Target, a bacterial PepSY domain-containing protein: MRTALLSLLCFAATLHADVFTFRRVISDTIGKTFYFGVTGEGLLKTPIWKADADSPPLAPRKADQLATEKFRQLISDAAEWKRERITLEDADDGLHWIYIVRFTYAGISAGLPPFLDVVVLMDGTVVEPKVRENK

Starting nanobody, numbered sequentially along its chain: QVQLVESGGGLVQAGGSLRLSCAASGFTFSDYLMWWYRQAPGKEREWVAAISPGGSKAWYADSVKGRFTISRDNAKNTVYLQMNSLKPEDTAVYYCNVQLYGAGADGTDYWGQGTQVTVSA

Backbone model:
């Protein structure tokens, strides 16, 4: 259970905005951990999903396309992976929602297959992850 | 036509208080988040506060949290910024902002003219 341990430390380096940190940890089998975060201003500037609207501001198919493009940039053997799920998550304000698109290794693995979550905001922004090499 | 008009700025001593107002027109005010930004001389414009369309949730930059309070009156199409415990570092031009989506306002930011706040030591 190494999820969220380092929480990017948020480093508390930003002096002018809250930081919302969405922490996703790739299994140790690929030797890397990806951390996702977005500033409070950045998230709040994205379109809201009103309670009386049937559809979110960004279509799930578009979120999938954007996430897949980023995923291919991050993972060199992307063809051996599959998109497992697309999840909508509330940013704890009932107004701003994000997409979490999970890609899972589809080849043979000894344990739980590795996964990578890619975060897409309602304005189409794909969150740039920070990468840390595992020990 | 979208218009935002700030008022209430002025000169105040450190530790003092000011209340800014922003009168809005040309859009359905109650449908959108409203924002305050500020810009000090020689610095980039920075976010200060935001308030939800209904007024039930508010967000603040760390530098003003606990000292500033954003509010809105949807019957008057007005957003407010109550600034308490003011510091010289709060000296800036304060701007009201809204971002509109759809109907030809495709993620467009609109800004007021700004109101000057000067906090003397």
């Amino acid at each position: 259970m190494r999820t969220a341990l380092l929480s990017l430390l948020c480093f508390a380096a930003t002096l002018h905005a809250d930081v919302f940190t969405f922490r996703r940890v790739i299994s140790d089998t690929i030797g890397k951990t990806f951390y996702f975060g977005v500033t409070g201003e950045g998230l709040l500037k994205t379109p809201i999903w009103k309670a009386d609207a049937d559809s979110p501001p960004l279509a799930p198919r578009k979120a999938d396309q954007l996430a897949t493009e980023k995923f291919r940039q991050l993972i060199s053997d992307a063809a051996e992976w599959k998109r497992e799920r697309i999840t909508l998550e509330d940013a704890d304000d009932g107004l701003h929602w994000i997409y979490i698109v999970r890609f899972t290794y589809a080849g043979i693995s000894a344990g739980l297959p590795p996964f990578l979550d890619v975060v897409v905001l309602m304005d189409g922004t794909v969150v740039e992850p920070k990468v840390r090499e595992n020990k | 036509q979208v218009q935002l008009v700030e008022s209430g700025g002025g000169l105040v001593q450190a530790g003092g208080s000011l209340r800014l107002s922003c009168a809005a027109s040309g859009f359905t005010f109650s449908d959108y988040l409203m924002w305050w930004y500020r810009q000090a001389p020689g610095k980039e414009r920075e976010w200060v506060a935001a308030i939800s369309p209904g007024g039930s949730k508010a967000w603040y930059a760390d530098s003003v949290k606990g000292r500033f309070t954003i509010s809105r009156d949807n019957a008057k199409n007005t957003v407010y910024l109550q600034m308490n415990s003011l510091k010289p570092e709060d000296t800036a031009v304060y701007y009201c902002n809204v971002q509109l989506y759809g109907a030809g306002a495709d993620g467009t930011d609109y800004w007021g003219q700004g109101t000057q706040v000067t906090v003397s030591a």

Every structure and binding outcome described here was computationally predicted rather than measured.

## Mutant 1

L33V, S52R and N97Y together were predicted to weaken binding greatly. In the parent sequence, binder L33 lay against target H96, S52 grazed target L95, and N97 hydrogen-bonded to target K45. The mutant could not be placed reliably, leaving the responsible mutation unclear.

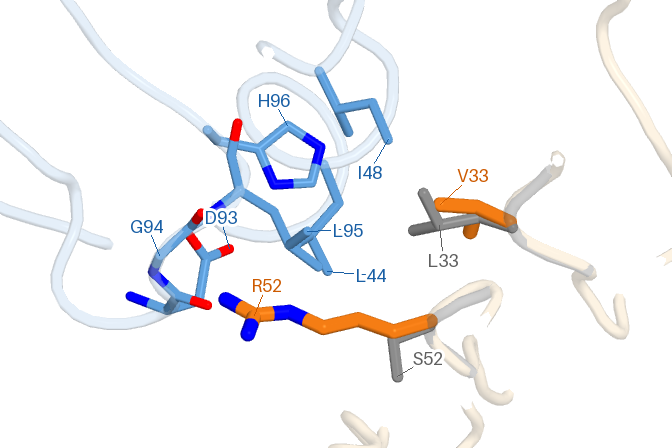
S52R and L33V overlaid on the parent pose near target L44, L95 and H96, with old side chains gray, new ones orange and target residues blue. Here and below, any dashes link polar atoms that lie close in one sampled model; the text counts only contacts that most of the models share.

## Mutant 2

The K57Y/D109N mutant was expected to bind less avidly than the parent sequence. Binder K57 had rested on target D93, and D109 had formed a salt bridge with target K45. No dependable pose emerged, possibly because both complementary charges were removed.

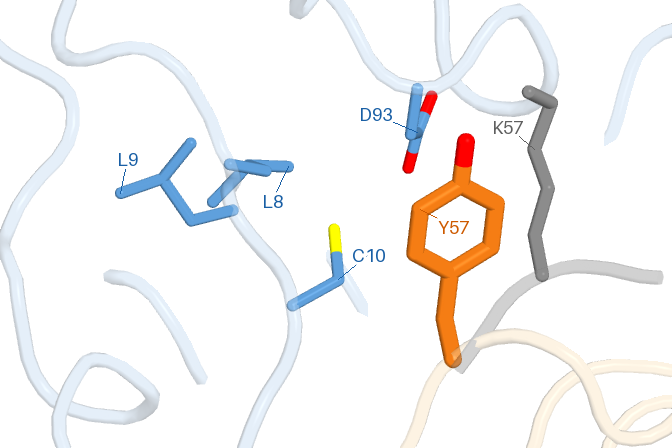
K57Y with target L8, L9, C10 and D93.

## Mutant 3

With S52Y and A105P, predicted binding was much looser. Binder S52 had only brushed target L95, and A105 had no stable partner. These sparse contacts did not explain why the pose became uncertain.

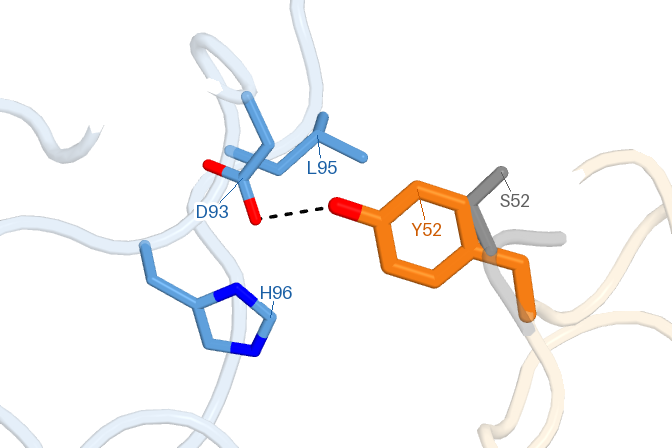
S52Y with target D93, L95 and H96.

## Mutant 4

Y101F with A105P was expected to weaken binding sharply. Binder Y101 had packed against target T46 and P47 and hydrogen-bonded to the K45 backbone. Phenylalanine lacks tyrosine's hydroxyl, so an uncompensated loss of that bond may have contributed, although the mutant gave no reliable pose.

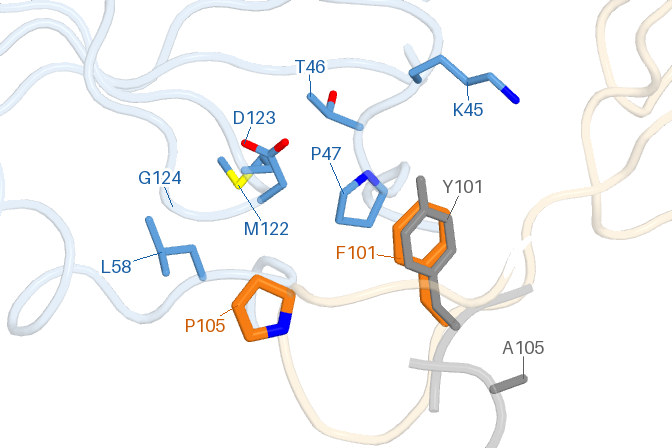
Y101F and A105P with target K45, T46, P47, L58 and D123.

## Mutant 5

The W59I/A105P mutant was predicted to bind far less avidly than the parent sequence. Binder W59 had covered target L44 and D93. Isoleucine offers less packing surface, but its effect could not be separated from the proline's, and the binding mode was unresolved.

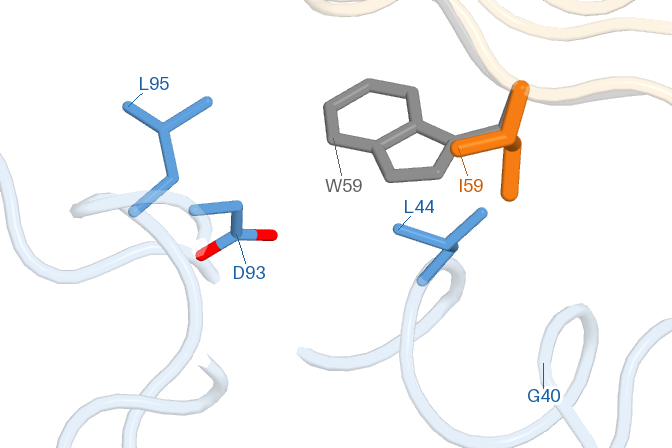
W59I overlaid on the parent pose near target G40, L44 and D93.

## Mutant 6

S52R, N97T and Y101F gave much looser modelled binding. Binder S52 had contributed little contact, whereas N97 and Y101 had both hydrogen-bonded to target K45. Disturbing both bonds may explain why no convincing complex formed.

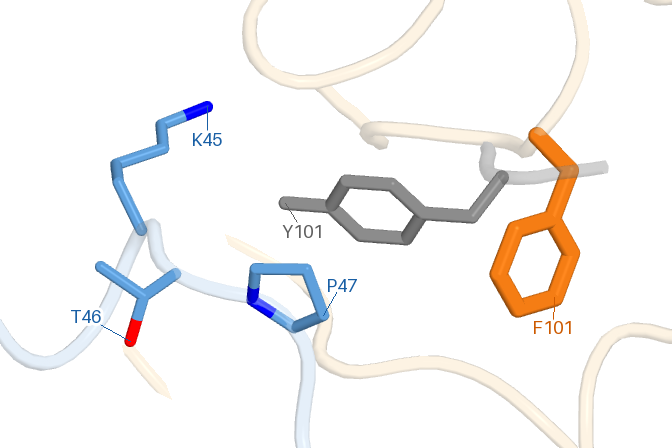
Y101F overlaid on the parent pose near target K45, T46 and P47.

## Mutant 7

D31E, W35I and D109S were predicted to weaken binding severely. Binder D31 and D109 had formed salt bridges with target K50 and K45, respectively, while W35 had lain across target L44 and K45. The new pose was uncertain, plausibly because K45 lost both aromatic cover and a countercharge.

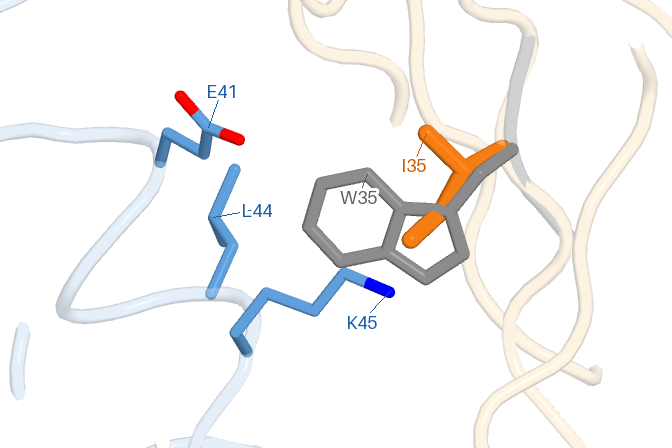
W35I overlaid on the parent pose near target E41, L44 and K45.

## Mutant 8

The Q99R/Y101F/A105P mutant was expected to bind more avidly, and it became the parent sequence. In the binder's CDR3 loop, Q99 had scarcely reached target K45, whereas R99 packed against it and hydrogen-bonded to its backbone despite their like charges. F101 lost the tyrosine's backbone bond but stayed on target T46 and P47, and P105 gained contact with target L58 and D123.

Only Q99R distinguished this sequence from mutant 4, so arginine was decisive in this background. It probably replaced the backbone bond given up at position 101.

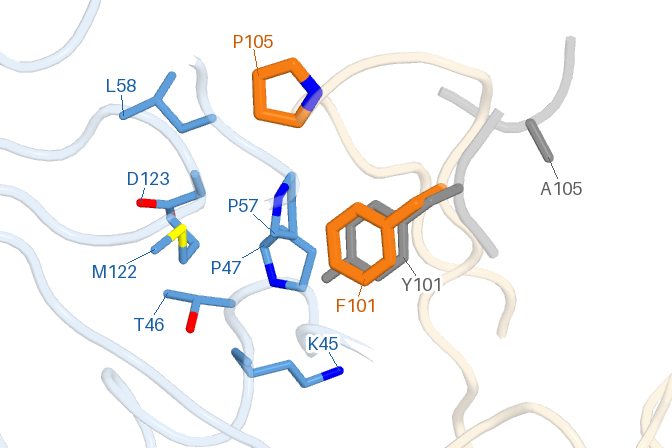
Y101F and A105P with target K45, T46, P47, L58 and D123.

## Mutant 9

With D31P and P105E, predicted binding was far looser than for the new parent sequence. D31P removed the charge paired with target K50, and P105E put an acid where proline had met target L58 and D123. Repulsion from D123 was plausible, but there was no trustworthy pose to check.

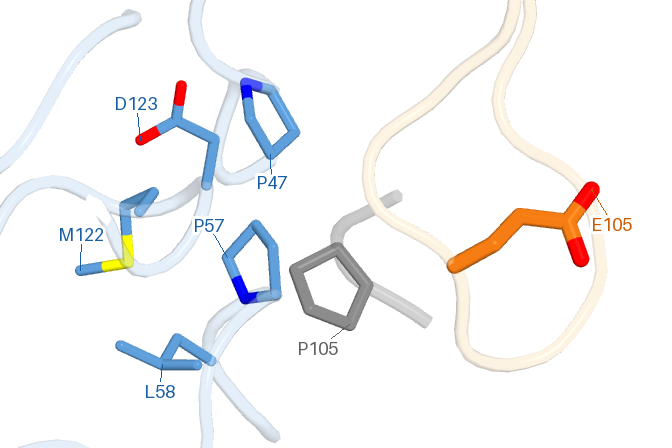
P105E overlaid on the parent pose near target P57, L58 and D123.

## Mutant 10

L33N with D109G was expected to weaken binding greatly. A polar side chain replaced the leucine against target H96, and glycine eliminated the carboxylate paired with target K45. Either change could account for the poorly defined complex.

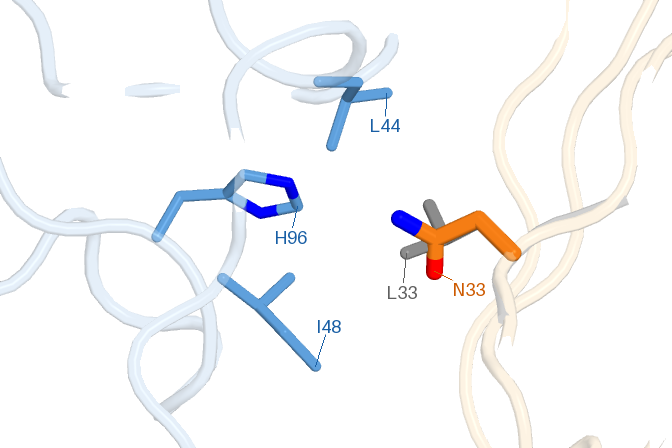
L33N overlaid on the parent pose near target L44, I48 and H96.

## Mutant 11

The N97Q/F101D/P105I mutant was predicted to bind much less avidly than the parent sequence. The mutations lengthened a hydrogen-bond partner of target K45, exchanged the ring on target T46 and P47 for a charge, and replaced the proline against target L58 and D123. Lost nonpolar packing may have contributed to the unsettled pose.

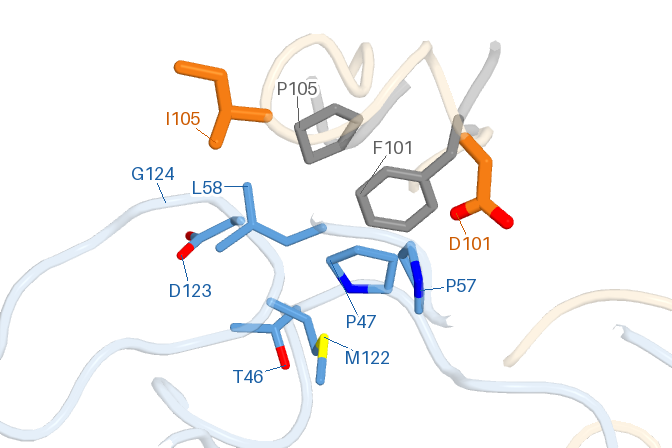
P105I and F101D overlaid on the parent pose near target T46, P47, L58 and D123.

## Mutant 12

S52Y and W59I gave tighter predicted binding, and both were carried forward. Where serine had merely grazed target L95, binder Y52 packed against target L44, D93 and L95 and hydrogen-bonded to D93. I59 kept the tryptophan's contact with target L44 but not A17. Elsewhere, binder L33 moved from target H96 to L44, binder Y60 gained a backbone hydrogen bond to target D18, and binder K57 left target D93.

Each mutation had fared badly alongside A105P in mutants 3 and 5. The smaller residue 59 may have made room for tyrosine, or the altered CDR3 may have supported both.

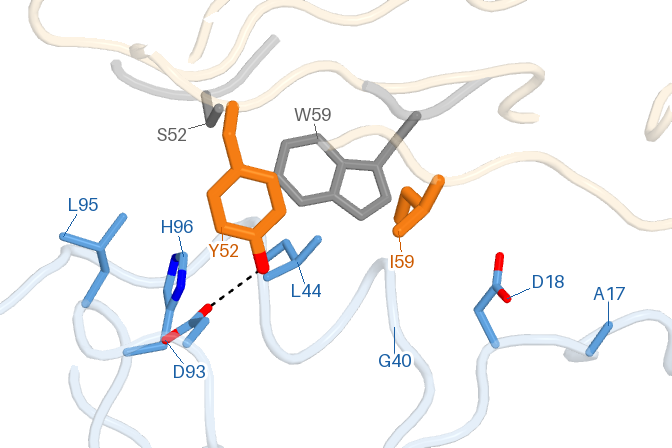
W59I and S52Y with target A17, L44, D93 and L95.

## Mutant 13

L33I with P53M was predicted to strengthen binding, and the pair entered the parent sequence. Binder I33 remained on target L44, while M53 reached target I48 and L95, where proline had made no lasting contact. Binder P105 also gained target P57, and the salt bridge from binder D31 to target K50 disappeared. Methionine's added hydrophobic packing was a plausible cause, although neither mutation was tested alone.

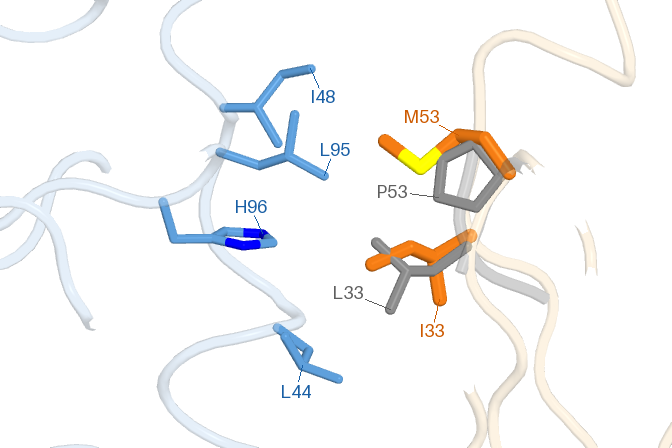
L33I and P53M with target L44, I48, L95 and H96.

## Mutant 14

The I33V/N97Y/A103F mutant was expected to bind far less avidly than the parent sequence. Valine shortened the side chain on target L44, while bulky rings replaced binder N97, bonded to target K45, and A103, which had skimmed target P57. As in mutant 1, which also carried V33 and Y97, no reliable pose emerged, suggesting that at least one of those two was poorly tolerated.

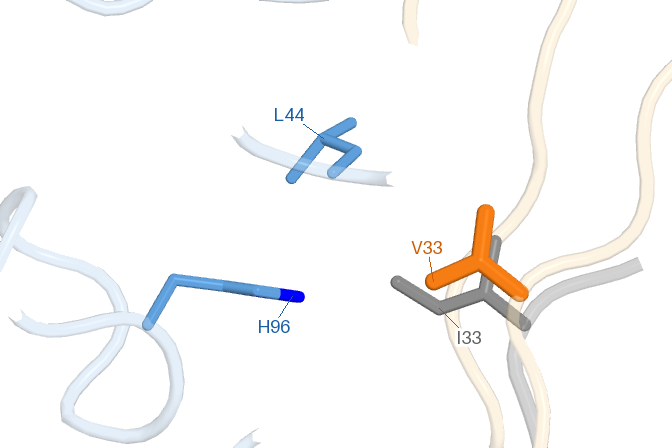
I33V with target L44 and H96.

## Mutant 15

With Y52N, F101L and P105G, computed binding was much looser. All three binder positions lost a ring: Y52 had covered target L44, D93 and L95, F101 target T46 and P47, and P105 target P57, L58 and D123. Reduced packing and a more flexible CDR3 may have left the pose undefined.

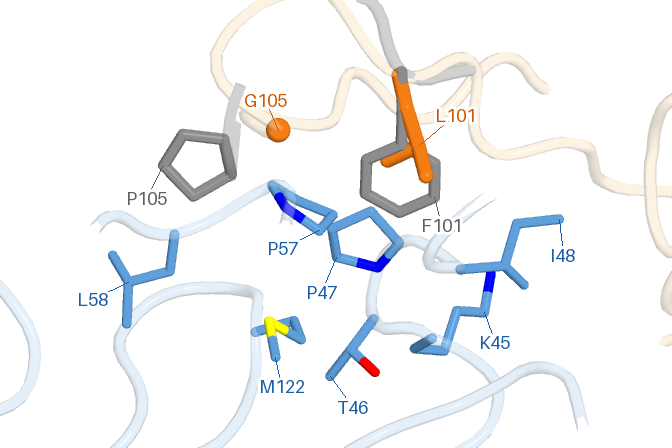
P105G and F101L overlaid on the parent pose near target T46, P47, P57 and L58.

## Mutant 16

I33L, M53I and I59L were predicted to weaken binding greatly. The pose shifted: binder residue 33 moved from target L44 to H96, residue 53 lost target I48 and L95, and residue 59 left target G40 and L44 for F20. Binder D31 regained its salt bridge with target K50, but binder W47 and P105 lost target E41 and P57, respectively. Because L33 had contacted target L44 in mutant 12, side-chain shape at 53 or 59 was the likelier cause.

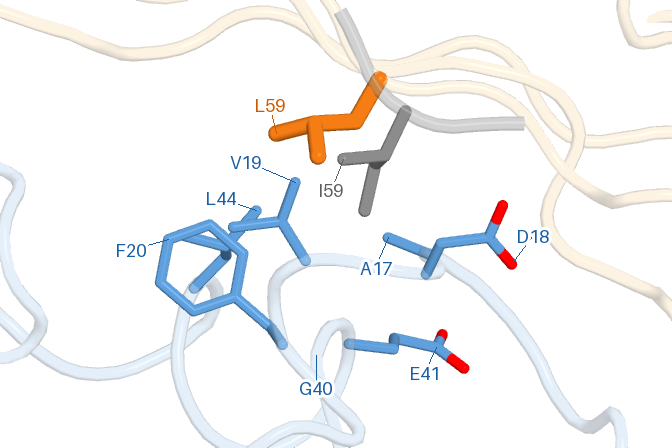
I59L with target F20, G40 and L44.

## Final design and target preferences

The best design was mutant 13: QVQLVESGGGLVQAGGSLRLSCAASGFTFSDYIMWWYRQAPGKEREWVAAIYMGGSKAIYADSVKGRFTISRDNAKNTVYLQMNSLKPEDTAVYYCNVRLFGAGPDGTDYWGQGTQVTVSA

It carried L33I, S52Y, P53M, W59I, Q99R, Y101F and A105P, had a confidently modelled interface, and was predicted to bind far better than the starting nanobody.

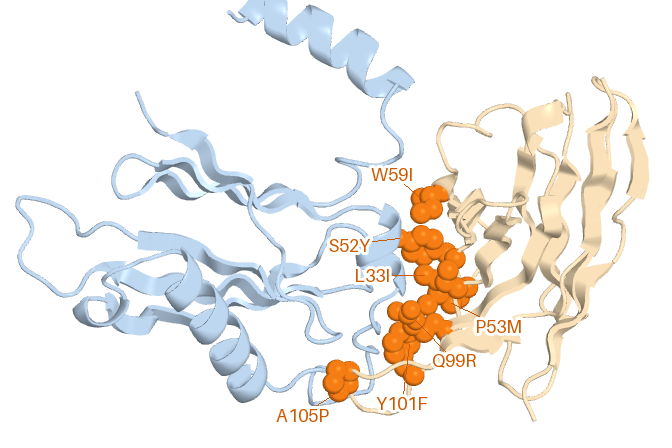
The final complex, with the target pale blue, the binder pale orange and side chains differing from the start as orange spheres.

The predictions favored a binder that surrounded target K45 with aromatic packing from W35 and Y37, a hydrogen bond from N97, a negative charge from D109, and a bond to its backbone from R99. They also favored covering the hydrophobic target residues L44, I48 and L95 with aliphatic I33, M53 and I59 and with Y52, which could both pack and hydrogen-bond to target D93. In CDR3, the preferred residues were aromatic F101 on target T46 and P47 and compact P105 on target P57, L58 and D123. The framework contributed too, with Y37 bonded to target E41, W47 against target D18 and E41, and K65 paired with target D18.

The predictions disfavored mutants that replaced binder N97 or D109, put acids at 101 or 105, or combined Y101F with the original Q99. Even exchanges among similar hydrophobic residues could be costly, whereas the salt bridge to target K50 appeared dispensable. Because every mutant carried several mutations, these preferences applied most securely to the combinations tested.